Researcher: The binder covers a surface of Mycoplasmopsis thioredoxin made mostly of loops, with a few helix and strand residues.

The target is: MFQEINTDEFKQNVLPNNKGKFILVFHALWCPPCRQFKNPLTELAEKDGVQVYRINVDENPSLAAEYRVSSIPAWFIYNNGEVAYNGGGYLPYEEIKKVFDSVK

The starting nanobody, numbered sequentially along its chain, is: EVQLVESGGGTVQPGGSLRLSCEVSGTTFSDYIAGWDRQAPGKQRELVATIFPSGRITYADSVKGRFAISRDKDKNTVYLEMNNLKPEDTAVYYCDVRIESDDGTGYYISWGQGTQVTVSS

Predicted starting complex, target first:
């Protein structure tokens, strides 16, 4: 499932309740590679059943600062309630799937 | 390496004005997106204003009509003019720049160290 969420939704709902593997993505509307990245992420969610959460940095700057987001798109693969992988930039579906599947 | 140095902060009375400056160095181009964020004590950081290379400008609702972002490309400096200041504008103000990566896969974001603005009676 692909969802656009805010800081409160992430901290109060997602992080406490999702102990599995998911991907958190930081983006902005003015960022063309971020918009392009939506297609691979949607494919990951639909084909592979991956939980994908996306956060707009302009609307959630404190969360972006907390994660030390210094580039966008920035993405974090969670496993077991903790960040297990930290990546950045656009990747096509095959590449983001390979990275996601490699996280244990 | 992009470096950002903010200045112009200080203490003013309600209704007063300040002009913040952000000197940008370490880049060969002046076509970056620039902005100002702020963080008040006990509050979440918020984006205040953004200026795009096209000249398009956006503001947070809380500052519309009172704040004005601008840039001087010759001096590679971004400004925030703050008028009719209120106690709730008290915060550390950070400038930021956003620069497209060479391979086009993303944008790099750099922040300054911040400058304190205090509005008190």
């Amino acid at each position: 499932m692909f969802q656009e969420i805010n800081t409160d939704e992430f901290k109060q709902n997602v992080l406490p309740n999702n102990k599995g593997k998911f991907i958190l993505v930081f983006h902005a509307l003015w960022c063309p590679p971020c918009r392009q990245f939506k297609n691979p992420l949607t494919e990951l969610a639909e084909k592979d059943g991956v939980q994908v959460y996306r956060i707009n940095v302009d609307e959630n700057p404190s969360l972006a600062a907390e994660y030390r987001v210094s580039s966008i798109p920035a993405w974090f693969i969670y496993n077991n309630g903790e960040v297990a992988y930290n990546g950045g930039g656009y990747l096509p579906y095959e590449e983001i799937k390979k990275v996601f599947d490699s996280v244990k | 390496e992009v470096q950002l140095v903010e200045s112009g902060g200080g203490t003013v009375q309600p209704g007063g004005s300040l002009r913040l400056s952000c000197e940008v160095s370490g880049t060969t181009f002046s076509d970056y997106i620039a902005g100002w964020d702020r963080q008040a004590p006990g509050k979440q950081r918020e984006l205040v204003a953004t200026i795009f290379p096209s000249g398009r400008i956006t503001y947070a609702d809380s500052v519309k009509g009172r704040f004005a972002i601008s840039r001087d490309k010759d001096k590679n400096t971004v400004y925030l003019e703050m008028n009719n200041l209120k106690p709730e504008d008290t915060a550390v103000y950070y400038c930021d720049v956003r620069i497209e990566s060479d391979d086009g896969t993303g944008y790099y974001i750099s922040w300054g160290q911040g400058t304190q603005v205090t509005v008190s009676s």

How do they meet?

Modeller: Every structure and change in binding here is computed, not measured. The binder's CDR3 runs along target Ser70 to Ile72, all three CDRs meet target Trp30, and framework residues cover target Asp58, Pro61, Ser62 and Val69. Each step alters the parent, the best design so far.

Researcher: The first step is p.Tyr107Lys with p.Ile109Asp, in CDR3. Tyr107 lies against target Trp30, Cys31, Pro32 and Pro33, and Ile109 against target Ser70 and Ile72. Their backbones hydrogen-bond to Ile72 and Ser70, respectively. Is this variant the better binder?

Modeller: No, predicted far worse. No reliable pose emerges, plausibly because charges suit this largely nonpolar patch poorly.

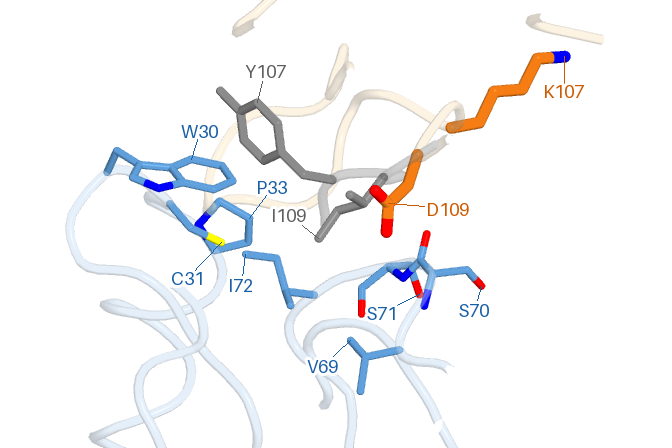
Swaps p.Tyr107Lys and p.Ile109Asp are overlaid on the parent's pose near Trp30 and Ile72, with old side chains gray, new ones orange and target residues blue. Throughout, dashed lines are the polar contacts of just the one model drawn; the text follows the consensus of the predictions, so the two can differ.

Researcher: Next come p.Gly106Tyr and p.Ile109Tyr. In CDR3, Gly106 grazes target Pro33, Ile72 and Pro73, while Ile109 meets Ser70 and Ile72. Worth synthesizing?

Modeller: No, it is expected to bind worse. Its placement is uncertain; the added rings may crowd the loop.

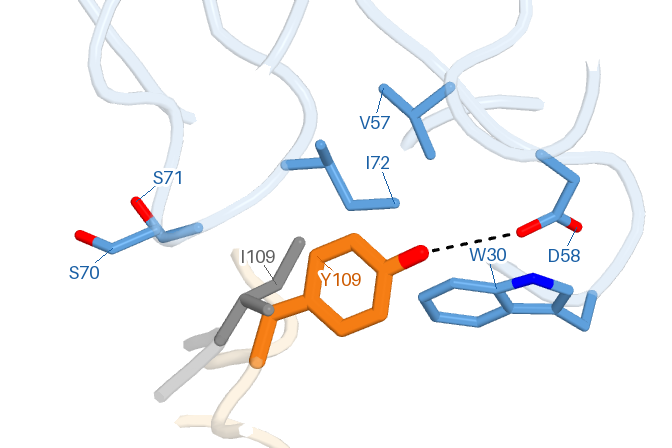
Swap p.Ile109Tyr is shown near target Trp30, Ser70 and Ile72.

Researcher: Are p.Ser54Asp and p.Arg98Lys worth pursuing? Ser54, in CDR2, has no stable contact; Arg98, in CDR3, leans on target Trp30 and forms a salt bridge with Asp58.

Modeller: Yes, predicted binding is far better, and this becomes the parent. Lys98 keeps Trp30 but loses the salt bridge, and Asp54 finds no steady partner. The contacts don't explain the gain, and neither swap can be credited alone.

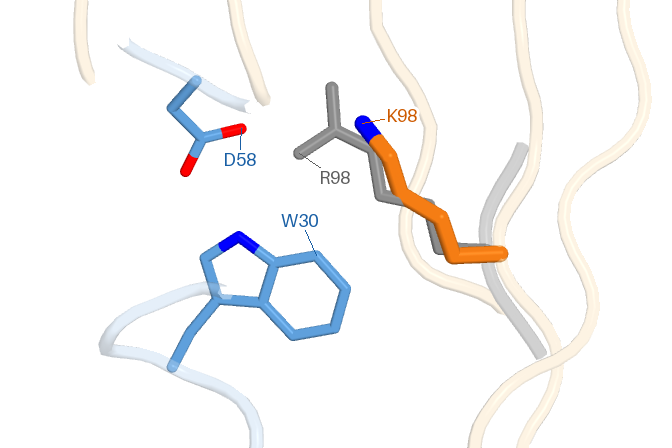
Swap p.Arg98Lys is shown with target Trp30 and Asp58.

Researcher: Tighter or looser after p.Phe52Tyr and p.Ile109Thr? Phe52, in CDR2, rests on target Trp30, and Ile109 on Ser70 and Ile72.

Modeller: Much looser in the prediction, with no dependable pose. Both swaps add hydroxyls, which may disturb nonpolar packing.

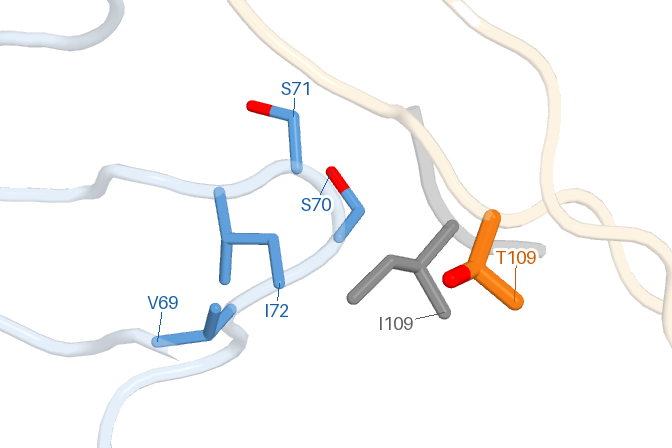
Swap p.Ile109Thr is shown beside target Val69 to Ile72.

Researcher: What is the effect of p.Phe52Tyr with p.Glu100Leu? Phe52 touches target Trp30; Glu100, in CDR3, touches nothing consistently.

Modeller: Negative for computed affinity. Tyr52 still meets Trp30 and Leu100 makes no lasting contact, so the cause is unclear.

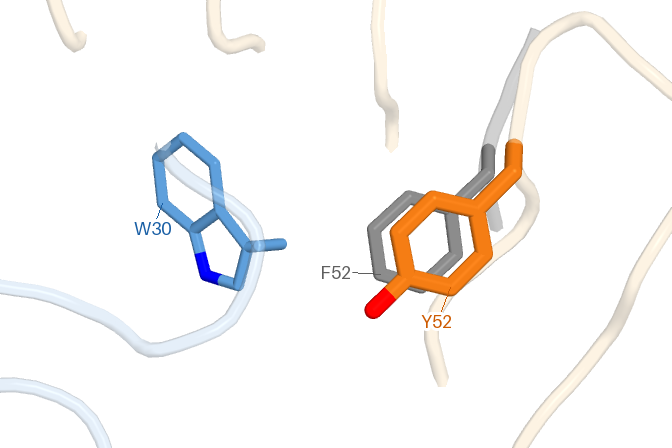
Swap p.Phe52Tyr is shown with target Trp30.

Researcher: Assess p.Gly104Thr with p.Ile109Tyr. Gly104, in CDR3, brushes target Pro33; Ile109 sits against Ser70 and Ile72.

Modeller: Expected to lose much affinity. The pose is unresolved, and as before, tyrosine may fit position 109 badly.

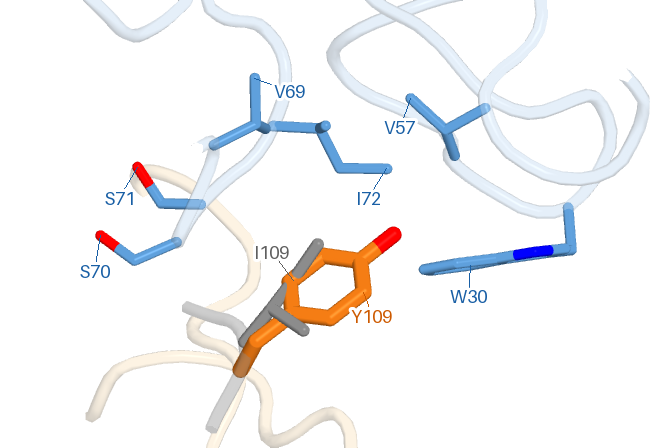
Swap p.Ile109Tyr is shown among target Trp30, Val57 and Ile72.

Researcher: Do p.Thr105Tyr and p.Tyr108Pro make a better binder? In CDR3, Thr105 contacts target Gly89 and Tyr90, bonding backbone to backbone with Tyr90, and Tyr108 contacts target Ser71.

Modeller: No, predicted far worse, without a trustworthy pose. Proline could distort the backbone pairing on either side, though Tyr105 may also contribute.

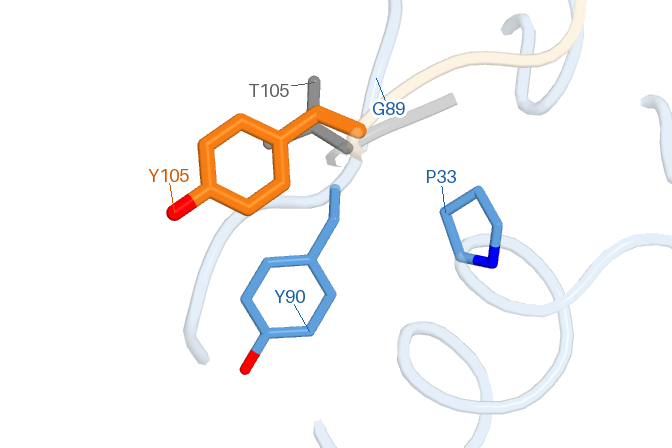
Swap p.Thr105Tyr is shown with target Pro33, Gly89 and Tyr90.

Researcher: Is p.Thr105Val with p.Ile109Gln worth making? The old residues meet target Gly89 and Tyr90, and Ser70 and Ile72, respectively.

Modeller: No, modelled binding is far worse, and no arrangement is convincing. Polar glutamine may be a poor partner for target Ile72.

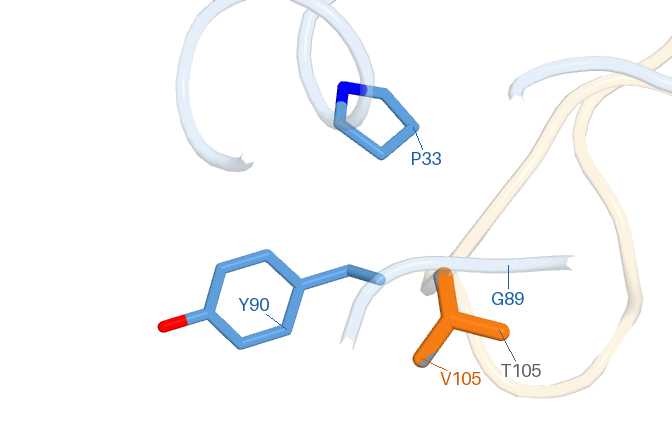
Swap p.Thr105Val is shown with target Pro33, Gly89 and Tyr90.

Researcher: Should I pursue p.Tyr108Phe with p.Ile109Val? Tyr108 lies on target Ser71, and Ile109 on the flanking Ser70 and Ile72.

Modeller: No, it is predicted to bind far worse. Phe108 keeps Ser71, and Val109 keeps Ser70 and its backbone bond but no longer reaches Ile72. Isoleucine's extra carbon may matter, although the tyrosine hydroxyl is gone too.

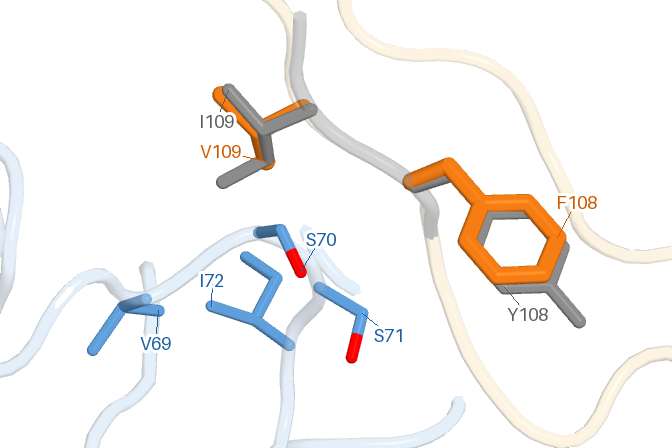
Swaps p.Ile109Val and p.Tyr108Phe are shown along target Val69 to Ile72.

Researcher: Tighter or looser with p.Phe52Tyr and p.Tyr107Phe? Both old rings touch target Trp30, and Tyr107 also covers Cys31 to Pro33.

Modeller: Looser, as modelled. Both new rings keep those contacts, and the backbone bond to target Ile72 survives, leaving no evident cause.

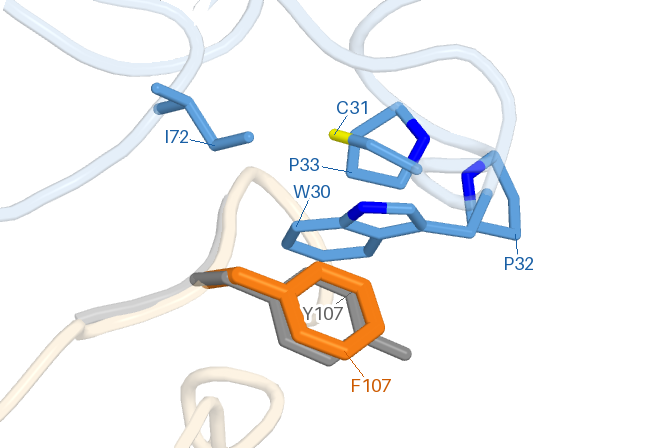
Swap p.Tyr107Phe is shown with target Trp30 to Pro33 and Ile72.

Researcher: And the effect of p.Ser30Thr with p.Tyr107Phe? Binder Ser30, in CDR1, has no regular partner; Tyr107 covers that same target stretch.

Modeller: Essentially null in the prediction, so the parent stays. Thr30 makes no steady contact and Phe107 retains tyrosine's contacts. That suggests the hydroxyl at 107 is dispensable and Tyr52 is the previous step's liability.

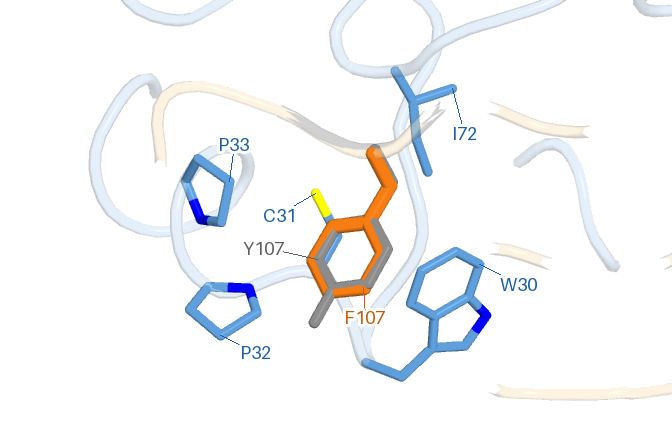
Swap p.Tyr107Phe is shown beside target Trp30, Pro32 and Pro33.

Researcher: Assess p.Ile33Val with p.Gly106Arg. Binder Ile33, in CDR1, contacts target Trp30; Gly106 skims target Pro33, Ile72 and Pro73.

Modeller: Predicted to gain affinity, so both carry forward. Val33 keeps Trp30, while Arg106 reaches target Ser71, Gly88 and Gly89 and hydrogen-bonds to the Gly88 backbone. Ile109 gains target Ser71, whereas Thr105 loses Gly89 and Tyr107 loses Cys31. Arginine's reach could explain the gain, but the swaps aren't separated.

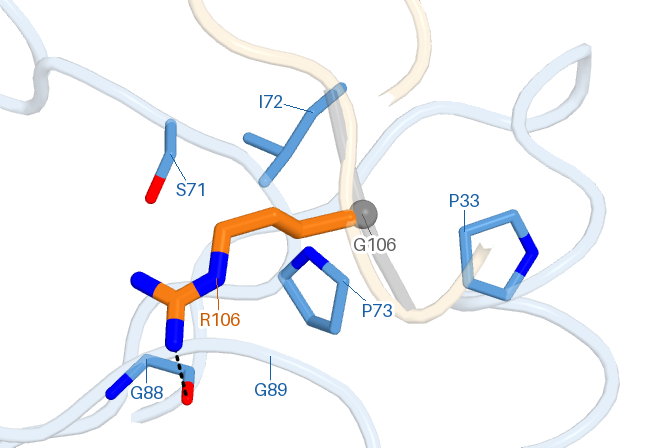
Swap p.Gly106Arg is shown with target Ser71, Gly88 and Gly89.

Researcher: Is p.Ser30Thr with p.Gly104Glu better? Binder Ser30 lacks a steady contact, and Gly104 only brushes target Pro33.

Modeller: Yes, predicted better, and it becomes the parent. Thr30 remains unengaged and Glu104 merely brushes Pro33, so the contacts offer no explanation.

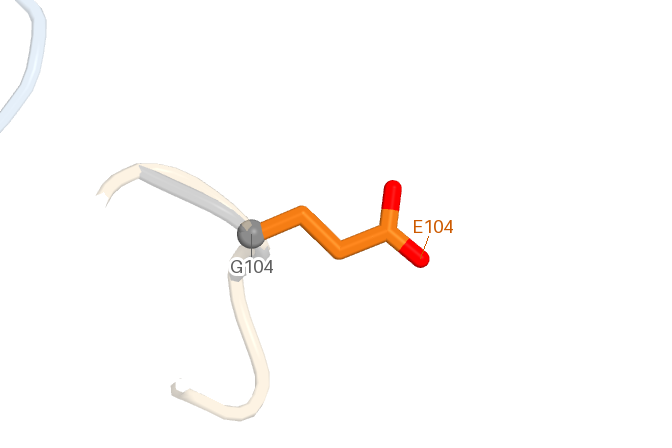
Swap p.Gly104Glu is shown with no target residue near enough to draw.

Researcher: Is p.Glu104Lys with p.Tyr107Asp worth synthesizing? Glu104 grazes target Pro33; Tyr107 covers Trp30, Pro32 and Pro33 and pairs with the Ile72 backbone.

Modeller: No, expected binding is far worse, with no settled pose. Losing the ring at 107 is a plausible cause, though the charge reversal at 104 may contribute.

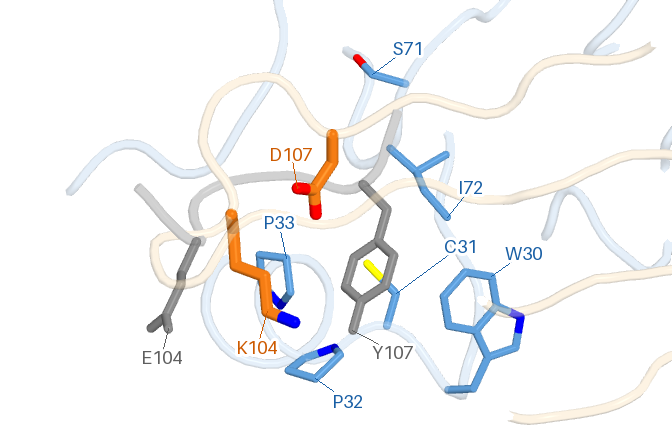
Swaps p.Tyr107Asp and p.Glu104Lys are overlaid on the parent's pose near target Trp30 to Pro33.

Researcher: Are p.Phe29Ser in CDR1 and p.Ile57Thr in CDR2 worth pursuing? Neither old residue consistently meets the target.

Modeller: Not for binding, which is predicted about unchanged, so the parent stays. The replacements also lack stable contacts, which probably explains it.

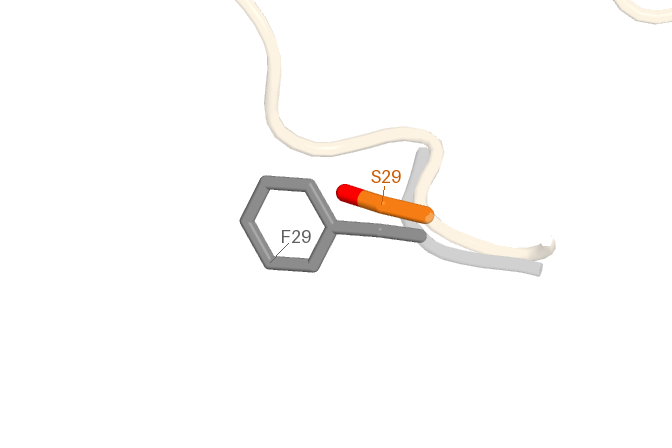
Swap p.Phe29Ser is shown with no target residue within drawing range.

Researcher: Tighter or looser after p.Tyr108Ile and p.Ile109Thr? Tyr108 contacts target Ser71, and Ile109 now spans Ser70 to Ile72.

Modeller: Far looser, as computed. Ile108 only skims Ser70 and Ser71, and Thr109 keeps just the backbone bond to Ser70. Binder Thr105 gains target Gly89 and binder Trp111 gains Ser70, apparently too little to replace the lost packing.

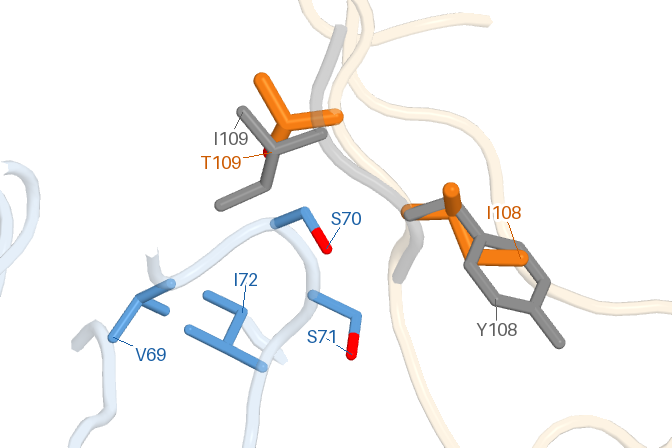
Swaps p.Ile109Thr and p.Tyr108Ile are shown along target Val69 to Ile72.

Researcher: What is the effect of p.Phe52Tyr with p.Ile109Tyr? Phe52 rests on target Trp30, and Ile109 on Ser70 to Ile72.

Modeller: Strongly negative for predicted affinity. Tyr109 keeps the backbone bond and touches target Trp30, Val57, Ser70 and Ile72. However, binder Tyr52 and Val33 lose Trp30, and binder Arg45 loses its contact with target Pro61 and its hydrogen bond to Ser62. The larger residue at 109 may push the rest of the binder out of place.

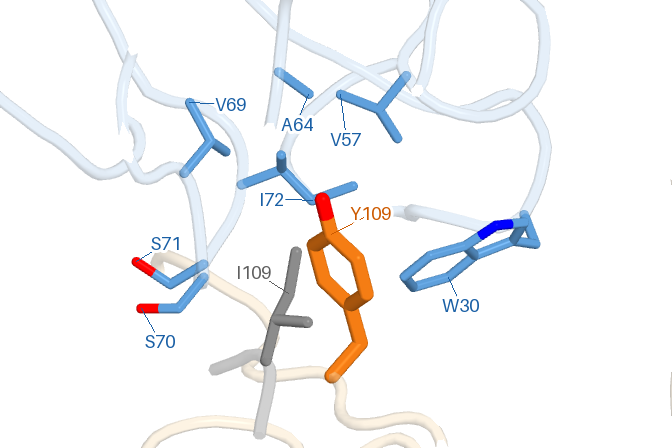
Swap p.Ile109Tyr is shown among target Trp30, Val57, Ser70 and Ile72.

Researcher: Which design is best overall?

Modeller: The one carrying p.Ser30Thr, p.Ile33Val, p.Ser54Asp, p.Arg98Lys, p.Gly104Glu and p.Gly106Arg. It has a confidently modelled interface and is predicted to bind far better than the start.

Its sequence is: EVQLVESGGGTVQPGGSLRLSCEVSGTTFTDYVAGWDRQAPGKQRELVATIFPDGRITYADSVKGRFAISRDKDKNTVYLEMNNLKPEDTAVYYCDVKIESDDETRYYISWGQGTQVTVSS

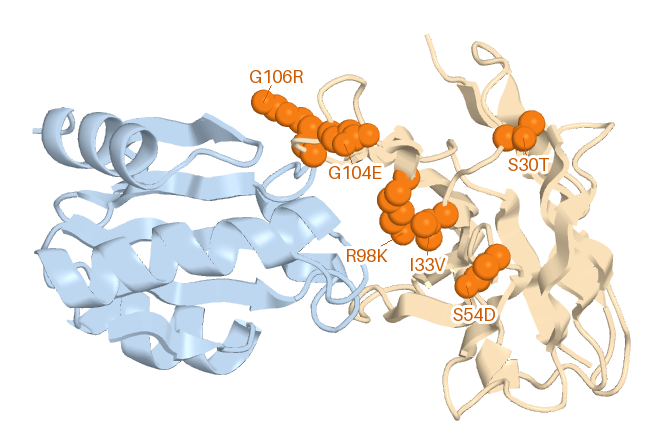
The whole final complex shows the target in pale blue, the binder in pale orange and side chains differing from the start as orange spheres.

Researcher: What does this target want from a binder?

Modeller: The predictions favor a CDR3 whose backbone at 105, 107 and 109 pairs with target Tyr90, Ile72 and Ser70, with framework Gln44, Arg45 and Leu47 covering target Ser62, Pro61 and Asp58. They favor an aromatic ring at 107, tyrosine or phenylalanine, over target Trp30 and the nearby prolines, and isoleucine at 109 against target Ile72. Binder Val33, Phe52 and Lys98 offer Trp30 nonpolar surface, and the long Arg106 reaches the target's Gly88 backbone.

They disfavor charge at 107, tyrosine at 52, and smaller, polar or bulkier residues at 109, and no variant replacing Thr105 or Tyr108 holds up. Because the swaps come in pairs, each of these preferences remains an inference.